User: Which surface does this minibinder cover on its target, an anti-sigma regulatory factor (Ser/Thr protein kinase) from Pseudonocardiaceae?

Target: MQPQEPGRLPPTAVWTWAESLPDLAADVVTDADLTQPYLHVPVEVLPSRLAPLRSRVLDWTYAVGLLEHERQDIVMATDEALSNAMEHAFPDGMGKLTLFAARDRLARAVHVVVSDNGTWAAPLSPSAGRGMGLAMMDRLADVFDLHHDERGTTVVLRWSRRANA

Starting binder: HRPGRPYRISIEEEGRLFNFYVARGPDSNALYIVDADDVDDDDVDFDDVPEDDLRVIDDDNLGGDESVAGISIYLLVAILQEYVREEIRRQ

This is the structural model for those sequences.
């Protein structure tokens, strides 16, 4: 038997995972249209896992029929969020990251959720906290929300559907 | 298109939830931060926020060779966590 493909886990796994999320992200997941293409990909923390995740995001953007500039913005913003989590959330190199991507039930937006169970420990040096950052996320996503607590960090990105011109 | 659009950053510490709206100021060399409880709606105009309710992070506040223009999300979260911890200690 072949293992189930990552990124298309059963909806019950999605709902169970959503119960662990902060309210802002849980609302996104419960409002998602899982009858359309979506991603729900739990990943153990290894830097080599970023390229396959980037490819999955790009494929998903095609499957849901996004415009080309939307696809580029989504892939870049998601890659930044994944990179931040991989680089900073797990100072001991252990933990779990989940990528979720879906269109909402009213088809007015798509969302990406990146959630980790890391500590995001403060850097010992001021310069150690540098990375691609907030300015890039601001340019690329319509909405950027973040929640941090003792259980981890959750980033929510949103792109609202534009009216056809 | 999206200059100055506020971010919402929530920090939960010791069971208490703190919500912040964050935006870049003019010229992108400062971040303006307001507690969501200090504003009446989610459509924040930072020019209308009273100075006593507005926190500002600029290059001078970061010290050394840090820069607001290139600030990472990680560093911003760490700064906001420290604000939250200080507020909890005060209460």
């Amino acid at each position: 038997m072949q293992p189930q493909e990552p990124g298309r886990l059963p909806p019950t796994a999605v709902w169970t995972w959503a119960e662990s999320l902060p309210d802002l992200a849980a609302d996104v997941v419960t409002d998602a249209d899982l009858t359309q293409p979506y991603l729900h990909v739990p990943v153990e923390v290894l830097p080599s896992r970023l390229a396959p995740l980037r490819s999955r995001v790009l494929d998903w953007t095609y499957a849901v029929g996004l415009l080309e500039h939307e696809r580029q913005d989504i892939v870049m913003a998601t890659d930044e969020a994944l990179s931040n989590a991989m680089e900073h959330a797990f100072p001991d190199g252990m933990g779990k990251l989940t990528l979720f991507a879906a269109r909402d039930r009213l088809a007015r937006a798509v969302h990406v959720v990146v959630s980790d169970n890391g500590t995001w420990a403060a850097p010992l040096s001021p310069s150690a906290g540098r990375g691609m950052g907030l300015a890039m996320m601001d340019r690329l996503a319509d909405v950027f929300d973040l929640h941090h607590d003792e259980r981890g960090t959750t980033v929510v990105l949103r792109w609202s559907r534009r009216a056809n011109a | 298109h999206r200059p100055g659009r506020p971010y919402r950053i929530s920090i939960e510490e010791e069971g208490r939830l703190f919500n912040f709206y964050v935006a870049r100021g003019p010229d992108s060399n400062a971040l303006y931060i307001v507690d969501a409880d200090d504003v009446d709606d989610d459509d924040v105009d930072f020019d209308d926020v009273p100075e006593d309710d507005l926190r500002v992070i600029d290059d001078d506040n970061l010290g050394g060779d840090e820069s607001v223009a290139g600030i990472s999300i990680y560093l911003l979260v760490a700064i906001l966590q420290e604000y939250v911890r200080e507020e909890i200690r005060r209460q």

Reply: Its first strand pairs with the target strand around L146 and H148, while its sheet and helix cover a hydrophobic patch including target W120, L134 and F144. All structures and effects here are predictions, with no measurements behind them.

User: The first trial has R to Y at position 2 and L to R at position 75. Binder R2 grazes target D142; L75 has no lasting contact. Is this deleterious to binding?

Reply: No, it is predicted to be neutral. Neither replacement engages the target, which probably explains why. The start remains the parent sequence, which changes only upon improvement.

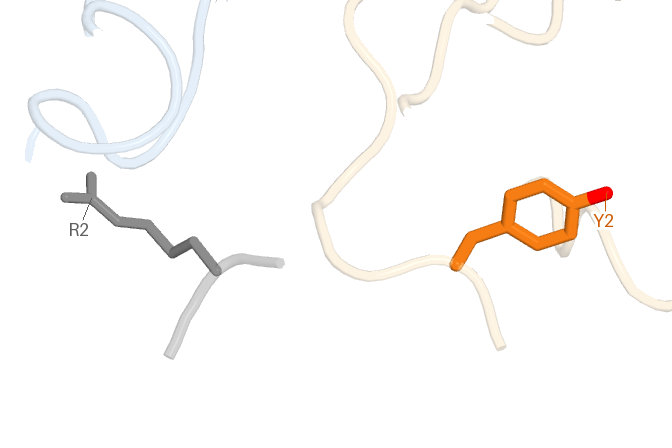
R to Y at position 2, with no target residue nearby; close-ups show old side chains gray, new ones orange and target residues blue. Each close-up shows one of several predicted models, with close polar atoms joined by dashes; the description keeps to bonds found in a majority of the models.

User: Binder S10 pairs with the backbone of target L146 and H148; E66 touches target P126, S127 and R130. Tell me plainly whether S to P at position 10 with E to D at position 66 helps or harms.

Reply: It harms predicted binding greatly, and no reliable binding arrangement emerges. Proline is the likelier cause, since it lacks the backbone NH used in strand pairing.

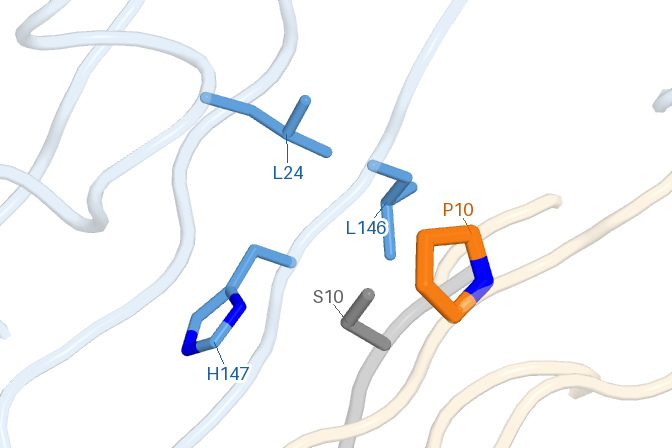
S to P at position 10, beside target L146 and H147.

User: Binder Y7 contacts target L134, D138 and F144, and R24 meets target A135. Does binding survive Y to R at position 7 and R to S at position 24 intact?

Reply: Yes, intact, as modelled. R7 forms a salt bridge with target D138, perhaps offsetting lost packing against L134, while S24 only skims the surface.

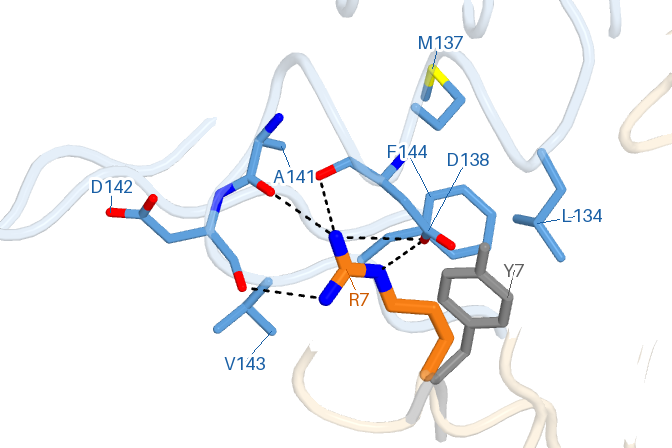
Y to R at position 7, near target D138 and F144.

User: Take Y to L at position 7, S to R at position 10, E to T at position 12 and S to D at position 67. Binder E12 faces like-charged target D149; S67 brushes target R130. Is this variant stronger?

Reply: No, it is expected to bind about as well. L7 keeps the packing but loses the hydrogen bond to target D138. R10 and T12 add polar bonds to target D145 and H147, which may barely repay the cost of displacing water.

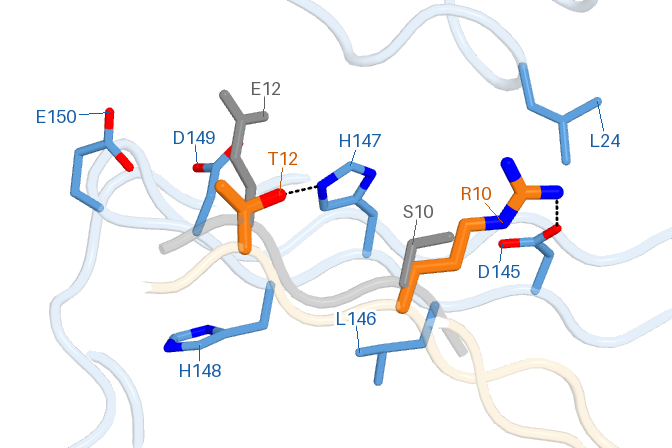
S to R at position 10 and E to T at position 12, along target D145 to E150.

User: Binder L31 rests against target L134. With E to A at position 12 and L to Q at position 31, would the complex be more or less stable?

Reply: Less stable, by prediction. A12 preserves the strand pairing, but Q31 hardly reaches target L134. A polar amide probably suits that hydrophobic spot poorly.

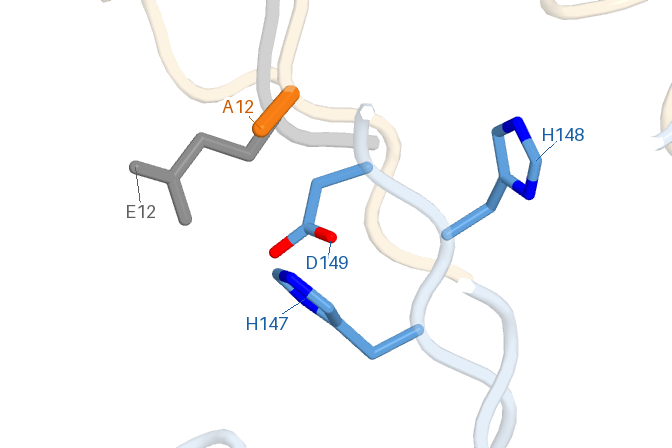
E to A at position 12, beside target H148 and D149.

User: Next come R to I at position 2, E to V at position 12, L to I at position 31 and D to E at position 65, which has no regular partner. Are they deleterious?

Reply: No, the computed effect is neutral. I2 and E65 stay free, and V12 keeps the pairing. I31 also only grazes target L134, suggesting that hydrophobic character matters more here than close contact.

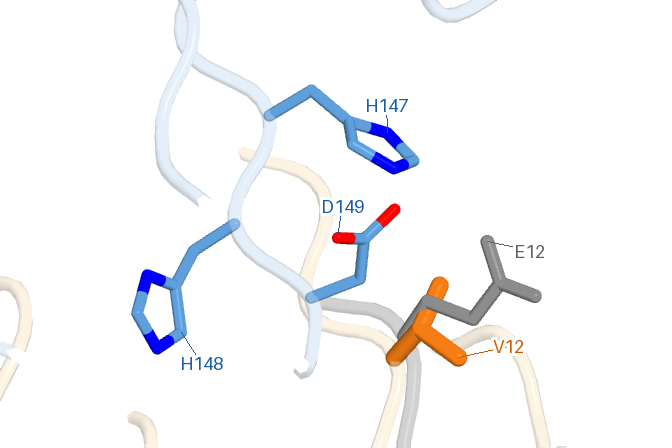
E to V at position 12, beside target H148 and D149.

User: Binder L17 skims target H147. Does L to R at position 17, with E to H at position 66, help or harm?

Reply: Neither, really, in the predictions. R17 remains peripheral, and H66 lies against target P126 and G129. The former salt bridge to target R130 seems dispensable.

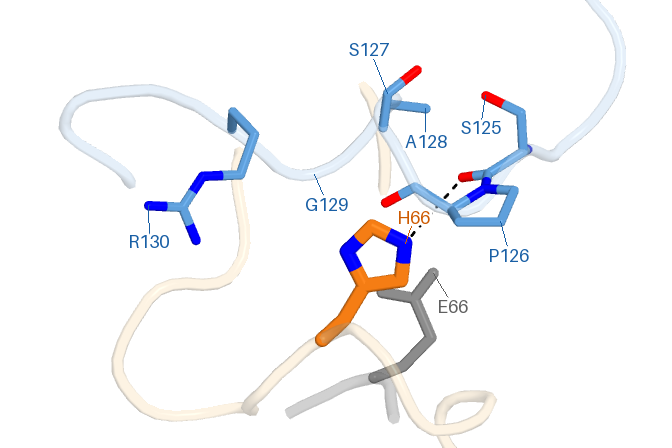
E to H at position 66, by the target loop from S125 to R130.

User: Binder R8 and I9 contact target L146; V77 sits against target W120, L146 and H148. Does binding survive R to Q at position 8, I to V at position 9, R to H at position 24 and V to G at position 77 intact?

Reply: No, predicted binding weakens sharply. Q8, V9 and H24 retain their partners, but G77 keeps just a trace of contact with target W120. Glycine may leave a cavity and loosen the helix, though its effect is not isolated.

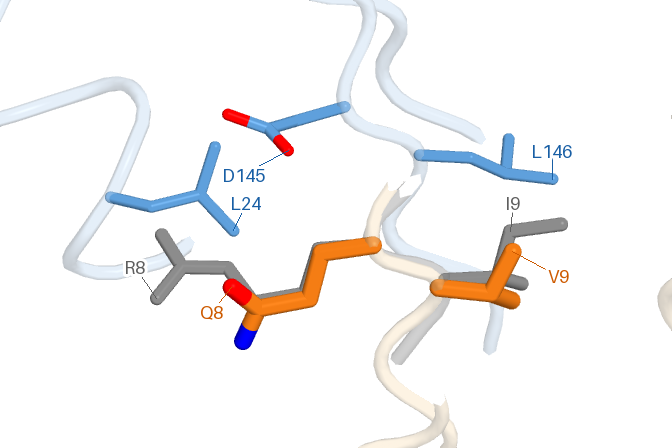
R to Q at position 8 and I to V at position 9, near target D145 and L146.

User: Is the variant with L to Q at position 17, by target H147, and E to H at position 66, by target P126, a stronger binder?

Reply: No, its modelled binding is similar. Both replacements make only glancing contact, suggesting that neither position contributes much.

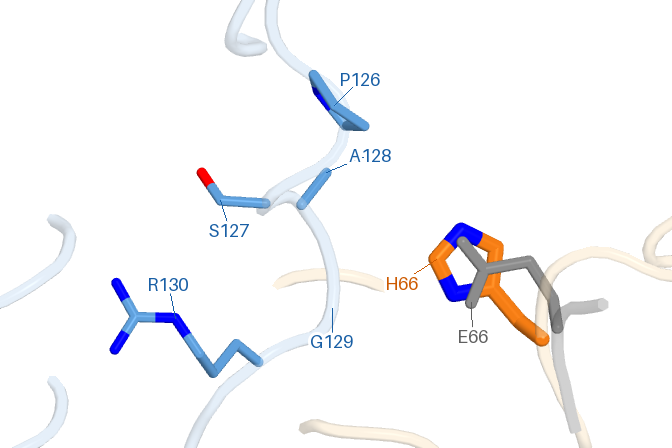
E to H at position 66, near target A128 and G129.

User: Binder I11 grazes target H148; I71 meets target L134 through both side chain and backbone. Would I to T at position 11 and I to W at position 71 make the complex more or less stable?

Reply: Far less stable, as computed. T11 hydrogen-bonds to the backbone of target H148, and W71 keeps its backbone bond but loses the packing. Tryptophan may be too bulky, or threonine may weaken the binder's core.

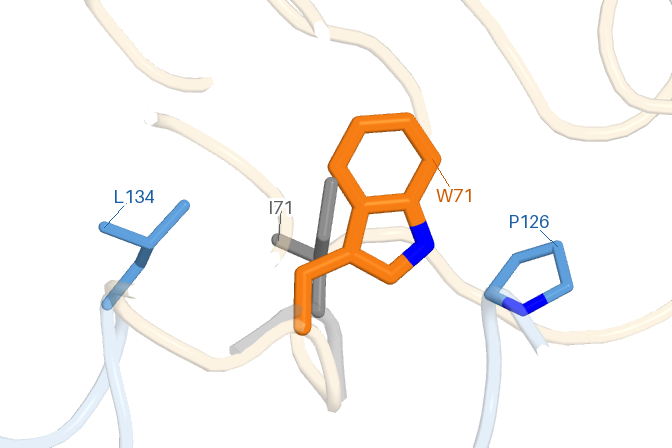
I to W at position 71, near target P126 and L134.

User: Are Y to H at position 7 and R to P at position 24 deleterious? Those positions cover the target helix around L134, A135 and D138.

Reply: No, they are predicted to be advantageous, and both enter the parent sequence. The binder shifts: H7 adds a hydrogen bond to the backbone of target F144, and P24 nestles against target L134, A135 and D138. The compact pair may fit more closely, although binder I71 loses hold of L134.

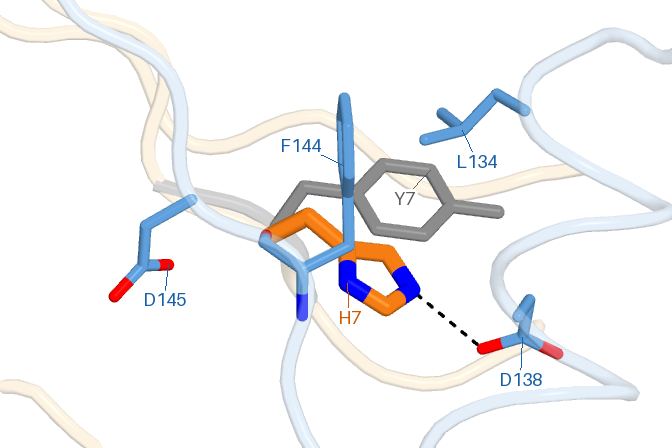
Y to H at position 7, among target L134, D138 and F144.

User: Binder Y74 contacts target H88, W120, A121 and P123, and L75 brushes P123. Tell me whether Y to L at position 74 with L to E at position 75 helps or harms.

Reply: Neither, by prediction. L74 loses the hydrogen bond to target A121 but keeps the packing, which may be what matters. E75 settles against target P123.

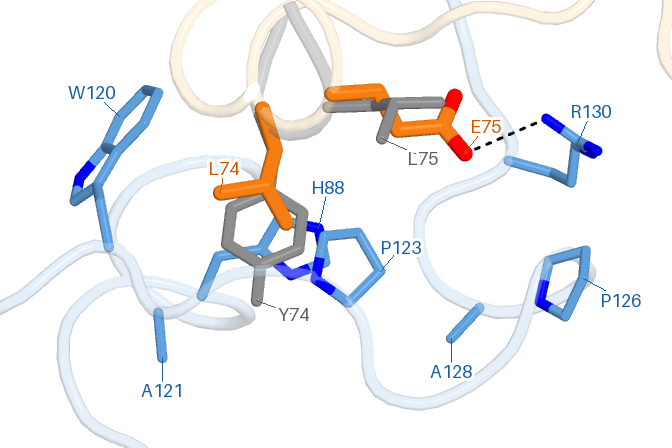
Y to L at position 74 and L to E at position 75, near target H88, W120 and P123.

User: Binder G4 skims target D138, and Q81 hydrogen-bonds to target H148. Does binding survive G to L at position 4 and Q to T at position 81 intact?

Reply: Yes, it is expected to hold. L4 finds no partner and T81 loses the hydrogen bond, which apparently adds little.

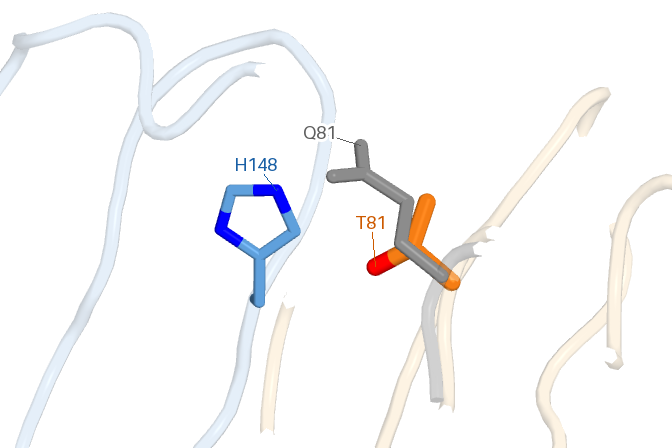
Q to T at position 81, beside target H148.

User: Is the variant with L to Q at position 75, near target P123, and V to A at position 77, against target W120, L146 and H148, stronger?

Reply: Yes, stronger as modelled, and it becomes the parent sequence. The binder shifts, with Q75 reaching target H88, L124 and the S125 backbone. A77 retains W120 and L146; unlike glycine, alanine favors a helix and offers a methyl group. Either replacement could drive the gain.

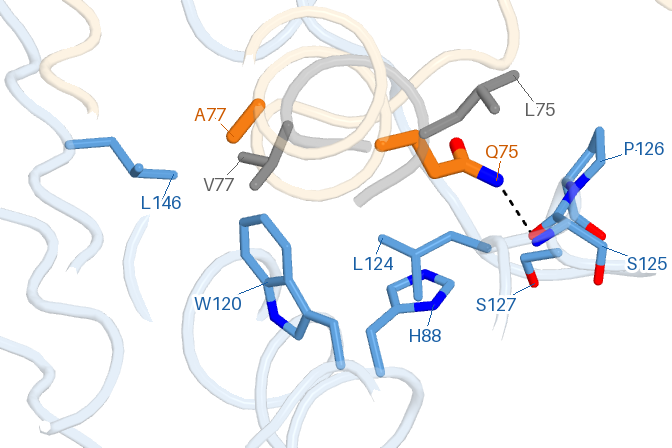
V to A at position 77 and L to Q at position 75, among target H88, W120, L124 and L146.

User: Binder V22 now touches target F144. With I to L at position 9, E to I at position 12, V to G at position 22 and E to K at position 66, would the complex be more or less stable?

Reply: Much less stable, the predictions say. L9 and I12 keep their partners, but G22 loses target F144 and K66 loses target P126. Glycine plausibly destabilizes the sheet, though the others may contribute.

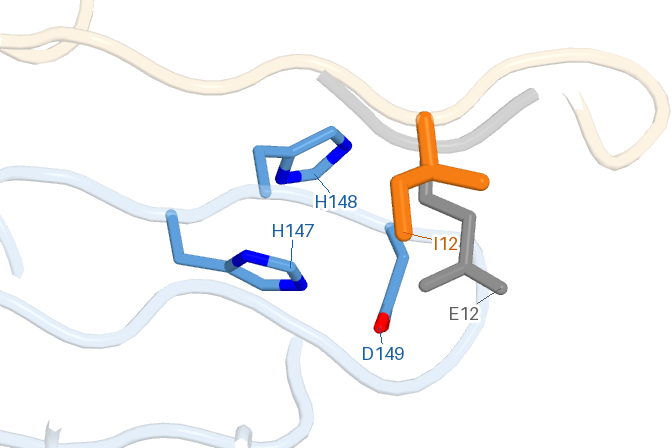
E to I at position 12, beside target H147 and D149.

User: Binder R5 contacts target V143 and D145; E51 has no steady partner. Are R to K at position 5, E to V at position 12, L to I at position 31 and E to D at position 51 deleterious?

Reply: No, the computed effect is advantageous, and all join the parent sequence. K5 forms a salt bridge with target D138, V12 removes a like charge beside target D149, I31 meets target L134, and D51 stays free. V12 and I31 appeared in a neutral trial, so lysine may matter most, but nothing isolates it.

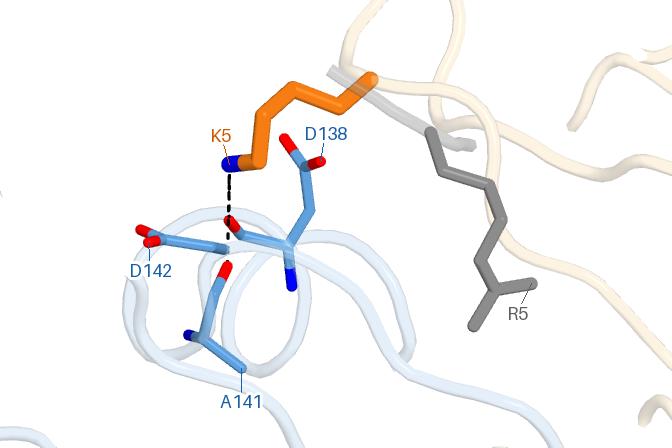
R to K at position 5, near target D138, A141 and D142.

User: Binder K5 and H7 both bond to target D138, and I9 lies against target F144 and L146. Do G to L at position 4, K to R at position 5, H to K at position 7 and I to M at position 9 help or harm?

Reply: They harm predicted binding. L4 is free and M9 keeps its packing, but R5 scarcely reaches target D138. K7 forms a salt bridge there yet loses the bond to the target's F144 backbone. Disruption of this polar network is a plausible cause.

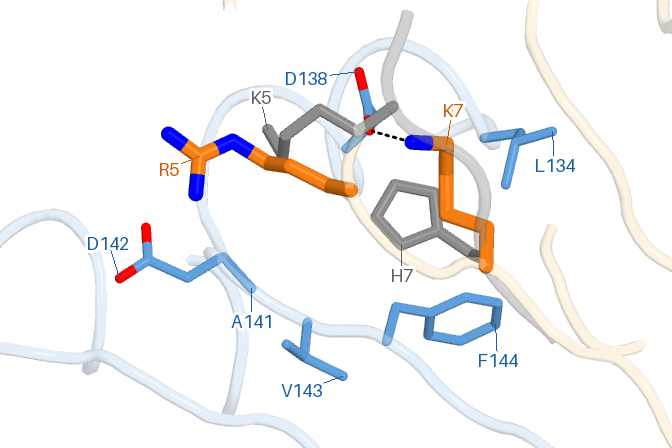
H to K at position 7 and K to R at position 5, near target D138 and F144.

User: Which design comes out best?

Reply: The current parent sequence, predicted to bind far better than the start: HRPGKPHRISIVEEGRLFNFYVAPGPDSNAIYIVDADDVDDDDVDFDDVPDDDLRVIDDDNLGGDESVAGISIYQLAAILQEYVREEIRRQ

It carries K5, H7, V12, P24, I31, D51, Q75 and A77.

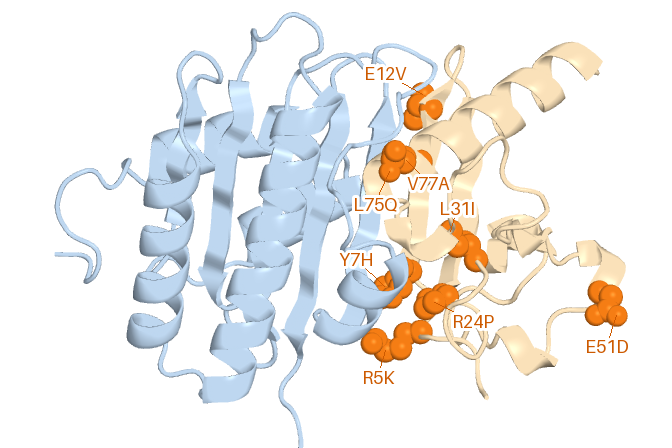
The final complex, with the target pale blue, the binder pale orange and changed side chains as orange spheres.

User: What does this target want from a binder?

Reply: The predictions favor a strand, binder positions 8 to 12, paired with target F144, L146 and H148. Nearby, they favor hydrogen-bond donors, K5 and H7, facing target D138, and nonpolar P24 and I31 over target L134. Binder I9 and I73 cover target F144 and L146, a large Y74 and small A77 meet target W120, and polar Q75 reaches the target's S125 backbone.

They disfavor proline at binder position 10, glycine at 22 or 77, glutamine at 31, and threonine at 11 combined with tryptophan at 71, although each warning comes from replacements made together.